# Reading a Greasy Ridge Between Two Lysines

How does a small protein hold a surface that is mostly oil, with charge at its rim? This site offers a helix rich in leucine, flanked by lysines, running into a loop of bulky nonpolar residues, with a polar glutamine further along. A binder must cover the grease, fit its shape, and still satisfy the polar edge.

The target is a CBS domain-containing protein from Gammaproteobacteria, and the binder is a nanobody. Structures and outcomes alike are computed, not measured, and any of these predictions may be mistaken.

Target sequence: MHDIPIDHVMTPDPATVSPQSSAAEARRLLDSNVINHLPVVEDGRLVGILSSSDFLKLHLLDGKLPIFADATVSQIMETKVIVLRETSTLLDAAEKLSIGGFHALPVVDRKKRLVGMVTSSDLIGELVSRLDGQRAG

Starting nanobody: QVQLVESGGGLVQAGGSLRLSCAASGYTSSILTTGWYRQAPGKERELVAGISRDLDVTYYADSVKGRFTISRDNAKNTVYLQMNSLKPEDTAVYYCAAVVDDENFDVYWGQGTQVTVSS

Structure prediction before any mutation:
């Protein structure tokens, strides 16, 4: 179980956004792709992450004091991004998500280029599937 | 639970400069955004400039872009509005407002400071 490669679980080639893009375009991408996390990529390299909860908070703040309408992705993105390597396992992902209160982890190669995304829901679904298989055995 | 006190207003000739300060006290770590509004007699209050506490986001009304600069000193819990190239139409009471991270995103207001720009 704990040696399951992360590429078995991750979503390869996830939707991304540029740091120069508008916050509004990033919000549209989250909404239209029905996803909760959007990696920010520049020249193939991961430089940040955005979440649906970030945009909900910004929307509520704009209702009170509207300063975020013209913001760019680079101005609002989280830059301290916890990542997995392409060589990581399911257990590595579970450890990181359990510690930090994060719900998604980008997967990068050794040059920090984005290769995939994995969410808590993906991990839980995979663990349940494998545990059900072991019960039969 | 946040109090805001503005200072730095006054009378200045057209083309001059003023620097407004908005000092926050109380539960200042809960502040998420701060803005400067202004209201001239007989006009609606308008947002002039705003700044996030923890993000790299600022906002300026078109009428002040290039002339006004908002900044913050989080260690002093103070937000500044540097007003350059002042015009008579900038004459107004300037108010500081802050949105806090509570259940309702409550907004707290200062008392206002008068800015008068003579021609």
């Amino acid at each position: 179980m704990h040696d399951i490669p992360i590429d078995h679980v991750m979503t390869p080639d996830p939707a991304t956004v540029s740091p120069q893009s508008s916050a509004a375009e990033a919000r549209r991408l989250l909404d239209s792709n029905v996803i909760n996390h959007l990696p920010v990529v520049e020249d193939g390299r991961l430089v940040g992450i955005l979440s649906s909860s970030d945009f909900l908070k910004l929307h509520l703040l704009d209702g009170k004091l509207p300063i975020f309408a013209d913001a760019t992705v680079s101005q609002i993105m989280e830059t301290k991004v916890i990542v997995l390597r392409e060589t990581s396992t399911l257990l590595d992902a579970a450890e990181k998500l359990s510690i930090g209160g994060f719900h998604a982890l980008p997967v990068v190669d050794r040059k920090k280029r984005l290769v995939g995304m994995v969410t808590s829901s993906d991990l839980i679904g995979e663990l349940v599937s494998r545990l059900d298989g072991q019960r039969a055995g | 639970q946040v109090q805001l006190v503005e200072s730095g207003g006054g009378l200045v000739q057209a083309g001059g400069s003023l620097r407004l300060s908005c000092a926050a006290s109380g539960y200042t770590s809960s502040i998420l955004t701060t803005g400067w509004y202004r209201q001239a007699p007989g006009k609606e209050r308008e947002l002039v400039a705003g700044i996030s506490r923890d993000l790299d986001v600022t906002y300026y009304a078109d009428s002040v872009k290039g002339r006004f600069t908002i900044s913050r000193d989080n260690a002093k819990n103070t937000v500044y509005l540097q007003m350059n190239s002042l015009k008579p139409e900038d004459t107004a009471v300037y108010y500081c407002a802050a949105v806090v991270d509570d259940e309702n995103f409550d907004v707290y207001w200062g008392q206002g400071t008068q800015v008068t720009v003579s021609s």

Numbers count sequentially along each chain shown. On the target, Lys57, Leu60, Leu61 and Lys64 lie on the helix; Leu65, Pro66, Ile67 and Phe68 form the loop; Gln75 and Ile76 sit on a second helix. The starting nanobody meets them with all three of its binding loops (CDR1, CDR2 and CDR3) and two framework residues, Tyr37 and Leu47. It is our first reference.

## Where the loops meet helix and ridge

What happens if we make S52M + F105D, a longer side chain in CDR2 and an acid in CDR3? The mutant is a far poorer predicted binder, and the reference stays. Ser52 lies against the target's Phe68, and Phe105 covers Leu60, Leu61 and Lys64; the mutant has no reliable modelled placement. An acid might like the lysines, but it probably suits the leucines badly. The pair cannot be separated.

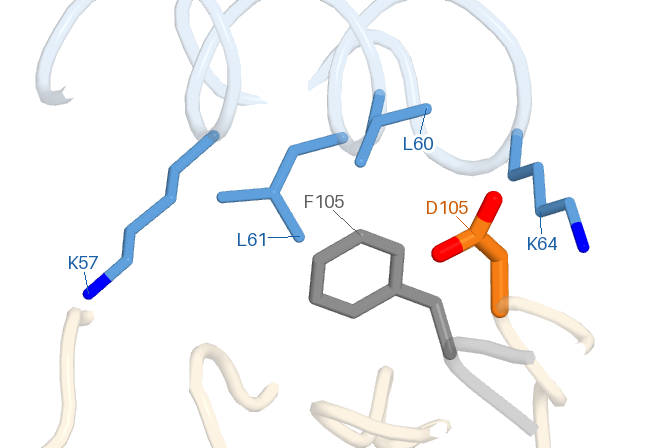
Close-up of F105D near target residues Lys57, Leu60, Leu61 and Lys64, with the old side chain gray, the new one orange and the target blue. Dashes in these pictures mark polar contacts in a single prediction; the discussion ignores those that don't recur across predictions.

Can the reference take L32M + G50N + D56E, one mutation in CDR1 and two in CDR2? This combination is computed to be strongly unfavorable, and it is set aside. Leu32 touches the target's Lys57 and Leu61, Gly50 only grazes Ile67, and the backbone of Asp56 hydrogen-bonds to Gln75. None of these contacts can be traced in the mutant, because its pose is uncertain. Nor can we say which mutation does the harm.

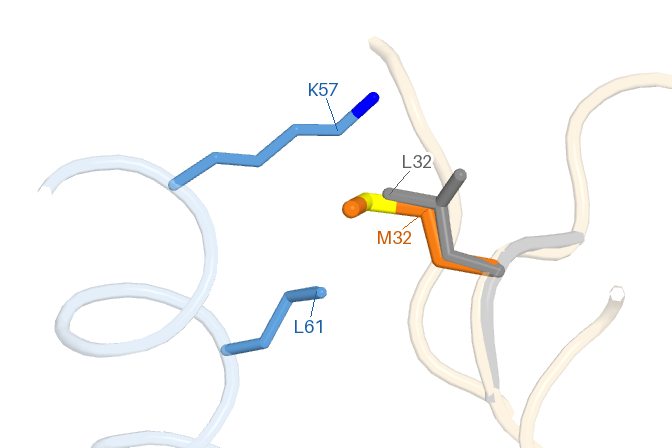
Close-up of L32M, laid onto the earlier design's pose, near target residues Lys57 and Leu61.

What if two polar side chains facing the ridge turn nonpolar, as T33V + S52A? This mutant is a better predicted binder and becomes the reference. Thr33 meets the target's Ile67 and Phe68; Val33 keeps both and adds Leu65. Ala52, smaller than serine, now makes only light contact with Ile67 and Phe68. A nonpolar residue at 33 plausibly suits this greasy loop, though the two mutations share the credit.

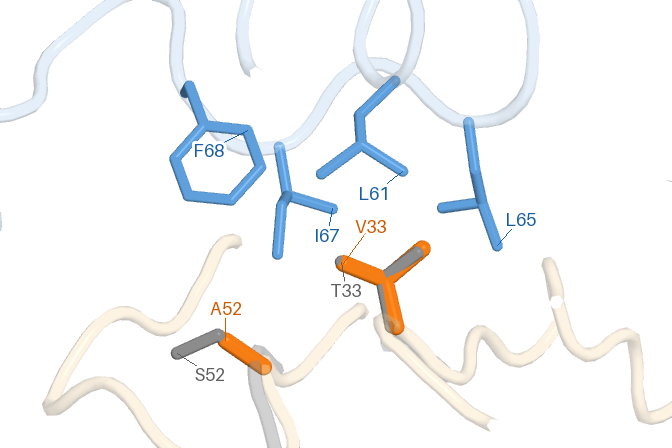
Close-up of T33V and S52A near target residues Leu61, Leu65, Ile67 and Phe68.

## The first loop and its neighbors

If nonpolar is welcome at 33, will proline do, in V33P + T34A? The mutant is a far poorer predicted binder, so Val33 and Thr34 remain. Val33 rests on the target's Leu65, Ile67 and Phe68, while Thr34 has only a slight contact with Leu65. The model finds no trustworthy pose for the replacement pair. Proline restricts the backbone, which may disturb the loop, but T34A is there too.

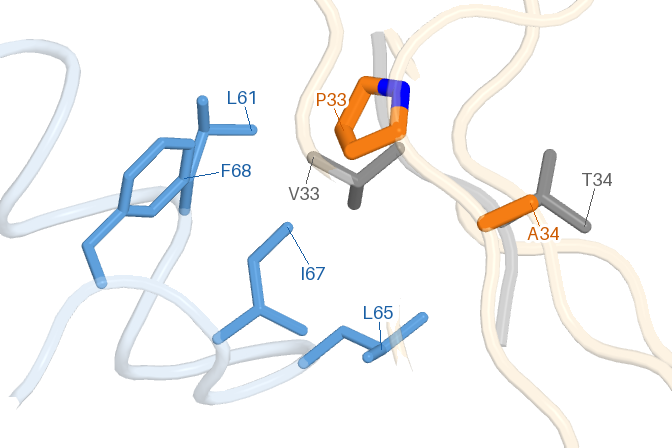
Close-up of V33P and T34A, laid onto the earlier design's pose, near target residues Leu61, Leu65, Ile67 and Phe68.

Could Gly50, in CDR2, be traded for a long, charged side chain through G50R? It is computed to be very unfavorable, and glycine is kept. Gly50 just brushes the target's Ile67, and with arginine the predicted arrangement is lost. Since this mutation stands alone, the loss belongs to it; arginine's bulk and charge are the likely trouble beside a nonpolar residue.

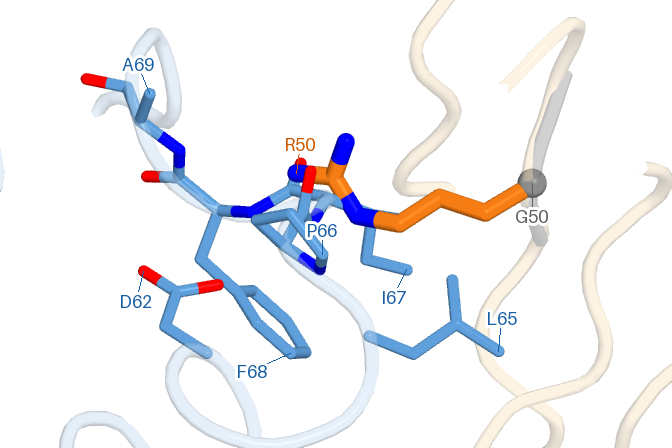
Close-up of G50R, laid onto the earlier design's pose, near target residues Asp62, Leu65, Pro66, Ile67, Phe68 and Ala69.

How much does shape matter if the chemistry barely changes, as in L32I + T34S + F105V? A great deal, it seems: the mutant is a far poorer predicted binder and is not carried forward. Here we can still see the contacts. Ile32 keeps the target's Leu61 but loses Lys57; Val105 keeps Leu60 and Lys64 but loses Leu61; Ser34 grazes Leu65 as Thr34 did. Val33 gains Leu61, yet that doesn't rescue the design. Valine's smaller surface at 105 may contribute, but the three mutations come together.

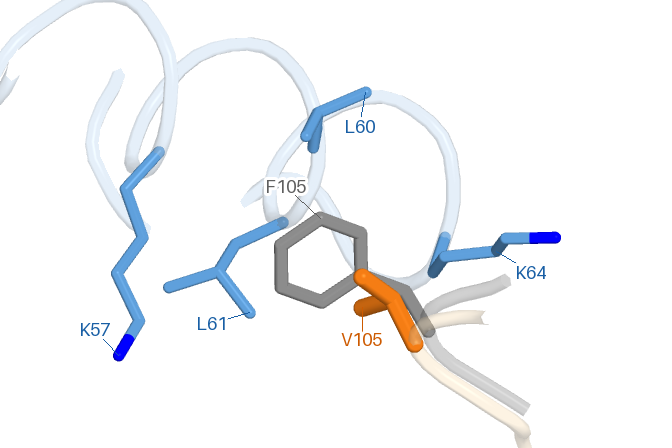
Close-up of F105V near target residues Lys57, Leu60, Leu61 and Lys64.

## Around Phe68 and Leu65

Is Val57, in CDR2, larger than it needs to be? Try V57A: the mutant is a far poorer predicted binder, and Val57 stays. In the reference it lies against the target's Ile67 and Phe68; with alanine, no dependable pose emerges. Alanine is nonpolar too, so the missing bulk is the natural suspect.

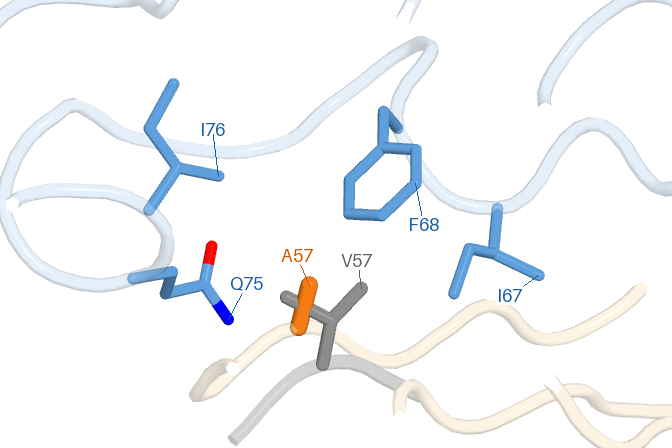
Close-up of V57A near target residues Ile67, Phe68, Gln75 and Ile76.

Thr34 lightly touches Leu65, so would a greasier T34I strengthen that contact? No: this one is a poorer predicted binder, by a plain margin, and threonine remains. Ile34 touches the target's Leu65 just as lightly as before. The listed contacts do not explain the loss.

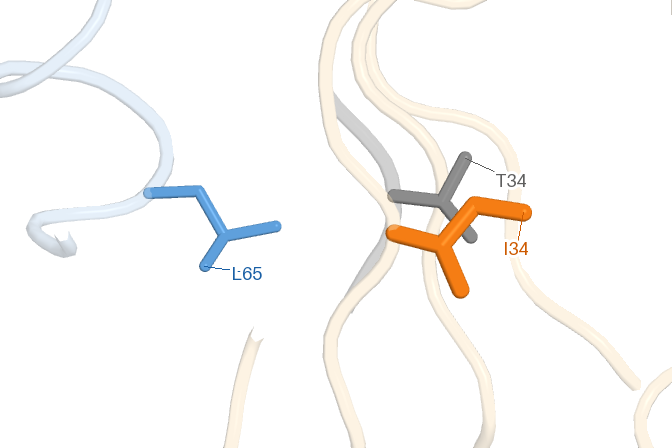
Close-up of T34I near target residue Leu65.

Next door, can Gly35 carry a large nonpolar side chain, G35L? The mutant is a far poorer predicted binder, and the reference keeps its glycine. Gly35 makes a marginal contact with the target's Leu65, and the leucine version has no settled pose. Perhaps there is little room here for a side chain.

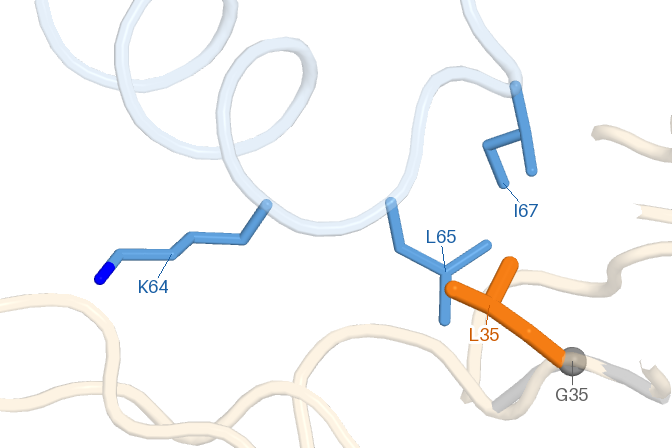
Close-up of G35L, laid onto the earlier design's pose, near target residues Lys64, Leu65 and Ile67.

## The polar edge at Gln75

Asp56 reaches the target's Gln75 through its backbone, so is its side chain free to change, say to D56I? It is computed to be highly unfavorable, and Asp56 stays. The backbone hydrogen bond can no longer be placed with confidence. The contacts alone do not tell us why.

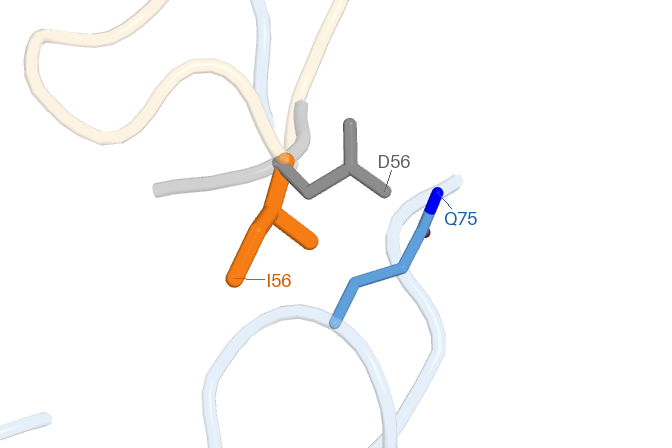
Close-up of D56I, laid onto the earlier design's pose, near target residue Gln75.

And if the replacement is proline, D56P? This mutant is a better predicted binder and becomes the reference. Pro56 retains the backbone hydrogen bond to Gln75, and its side chain now rests against that same target residue. This single mutation earns the gain itself, and the added contact is a reasonable explanation.

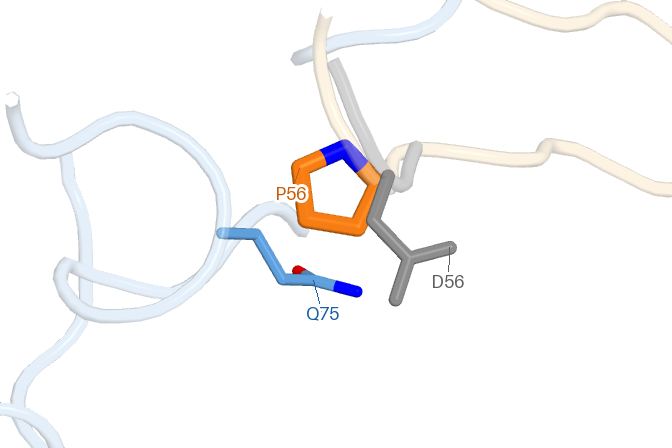
Close-up of D56P near target residue Gln75.

What follows from P56G + Y59F + A97M, which trims two CDR2 side chains and enlarges one in CDR3? A far poorer predicted binder, and none of the three is kept. Pro56 holds the target's Gln75, Tyr59 lies on Ile67, and Ala97 skims Leu65; the mutant offers no secure pose in which to find them. Glycine gives up proline's side-chain contact, but the blame remains shared.

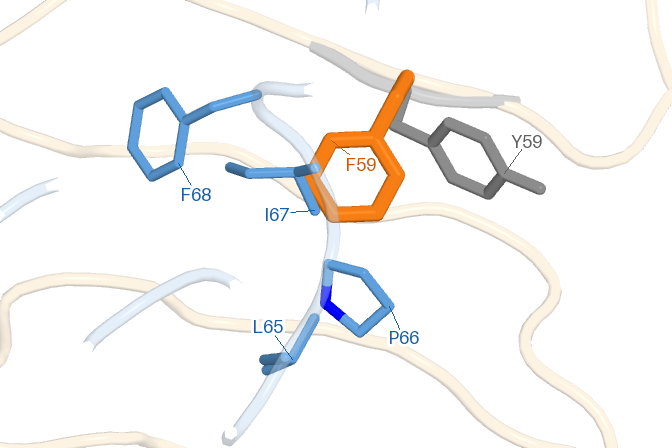
Close-up of Y59F, laid onto the earlier design's pose, near target residues Leu65, Pro66, Ile67 and Phe68.

## Small residues and an aromatic one

Would a smaller branched side chain fit at position 35, as G35V? The mutant is a far poorer predicted binder, and Gly35 stays. Its faint contact with the target's Leu65 gives way to an unresolved pose. Valine is smaller than leucine, yet it too may ask for more space than the site allows.

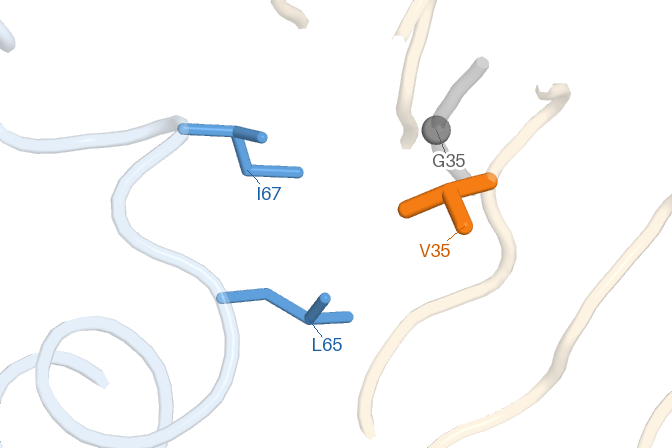
Close-up of G35V near target residues Leu65 and Ile67.

Tyr59 sits on Ile67, so does isoleucine serve equally well, Y59I? It is computed to be markedly unfavorable, and tyrosine is retained. Both residues can present nonpolar surface to the target's Ile67, but the mutant's placement is unclear. Losing the broad aromatic ring is a likely reason.

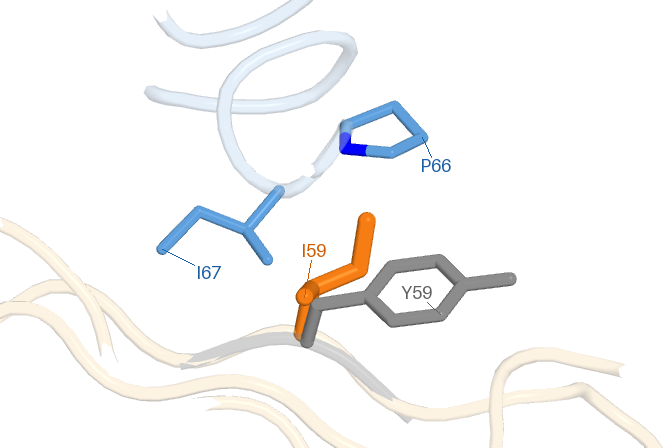
Close-up of Y59I, laid onto the earlier design's pose, near target residues Pro66 and Ile67.

What about small and polar at 35 with an aromatic ring at 56, G35S + P56H? This is a far poorer predicted binder, and the reference is unchanged. The light touch of Gly35 on the target's Leu65 and Pro56's two contacts with Gln75 both disappear into an uncertain pose. Either mutation could be responsible.

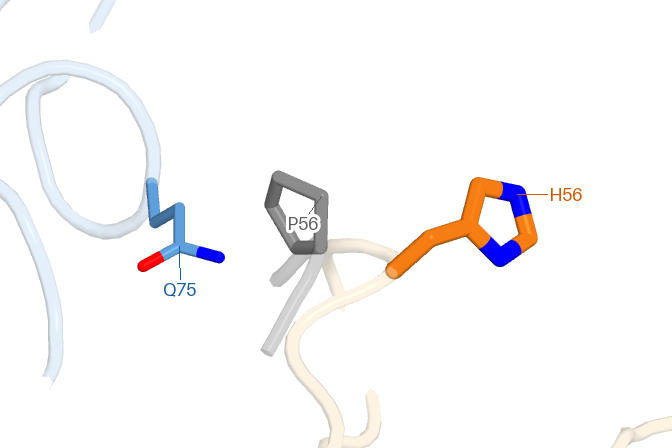
Close-up of P56H, laid onto the earlier design's pose, near target residue Gln75.

## The third loop against the helix

Can CDR3 be retuned while position 52 regains its serine, in A52S + F105Y + V107L? The mutant is a better predicted binder and becomes the reference. Ser52 rests on the target's Phe68, as Ala52 did. Tyr105 keeps Leu60 and Leu61 but releases Lys64, and Leu107 only skims Lys64 and Leu65. Elsewhere Val33 gains Leu61, while Leu32 loses Lys57 and so does Asp101, whose salt bridge vanishes. The extra leucine contact may help offset those losses, but the credit cannot be divided.

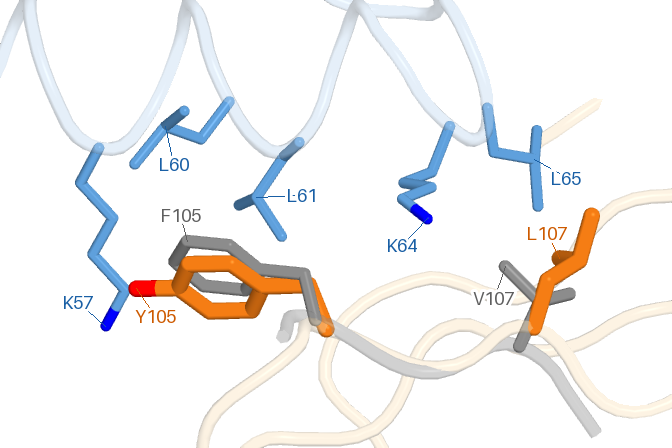
Close-up of F105Y and V107L near target residues Lys57, Leu60, Leu61, Lys64 and Leu65.

If alanine is too little at 57, is methionine enough, V57M? The mutant is a far poorer predicted binder, so valine holds its place. Val57 now touches the target's Ile67, Phe68 and Gln75, and the methionine version has no firm pose. With a smaller and a longer residue both disfavored, valine's size and shape appear to fit closely.

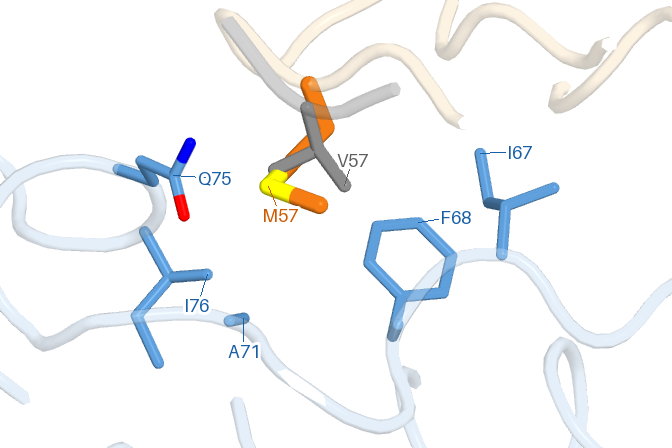
Close-up of V57M near target residues Ile67, Phe68, Ala71, Gln75 and Ile76.

Finally in this loop, what do we expect of V33I + Y105F + L107K? It is computed to be deeply unfavorable, and all three residues stay as they are. Val33 spans the target's Leu61, Leu65, Ile67 and Phe68, Tyr105 covers Leu60 and Leu61, and Leu107 grazes Lys64 and Leu65; the mutant's pose is not reliable. A lysine at 107 may be repelled by the target's Lys64, though the other two mutations could matter as well.

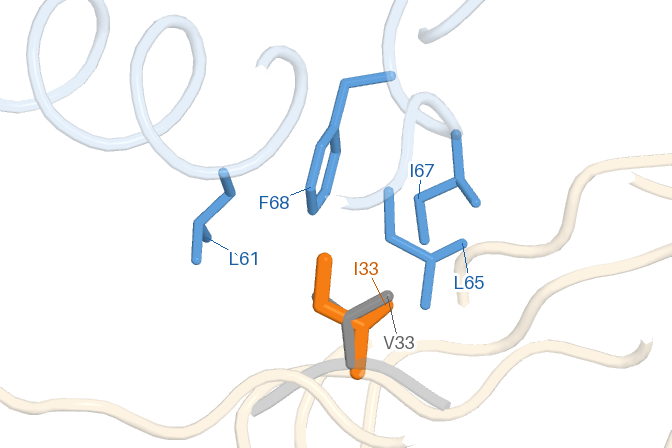
Close-up of V33I, laid onto the earlier design's pose, near target residues Leu61, Leu65, Ile67 and Phe68.

## What this target wants from a binder

The best design is therefore the one carrying Val33, Ser52, Pro56, Tyr105 and Leu107. It is a far better predicted binder than the starting nanobody, and its interface is modelled with confidence.

Final nanobody: QVQLVESGGGLVQAGGSLRLSCAASGYTSSILVTGWYRQAPGKERELVAGISRDLPVTYYADSVKGRFTISRDNAKNTVYLQMNSLKPEDTAVYYCAAVVDDENYDLYWGQGTQVTVSS

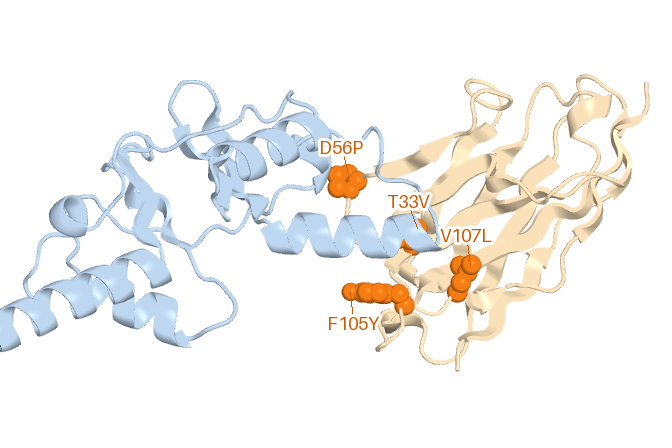
The whole final complex, with the target pale blue, the binder pale orange and the side chains that differ from the start shown as orange spheres.

What do the predictions favor? Above all, nonpolar side chains of the right size over the target's ridge. Val33 covers Leu61, Leu65, Ile67 and Phe68, and Val57 covers Ile67, Phe68 and Gln75; at 57, both alanine and methionine fail on their own. Position 59 favors tyrosine over isoleucine against Ile67, while phenylalanine there is tried only in company. At 105, the aromatic residues Phe and Tyr both appear in references, whereas Asp and Val appear only in losing combinations.

At the polar edge, Pro56 keeps its backbone hydrogen bond to Gln75 and adds side-chain contact; isoleucine alone does poorly. Position 52 tolerates serine or alanine.

What should a designer avoid? Side chains at Gly35, where leucine and valine each fail alone, and arginine at Gly50. Thr34 is best not made isoleucine. A lysine at 107, near the target's Lys64, looks risky but is untested by itself. And the salt bridge to Lys57 seems dispensable, since the best predicted binder lacks it. Here, the predictions reward close fit over grease or charge added for its own sake.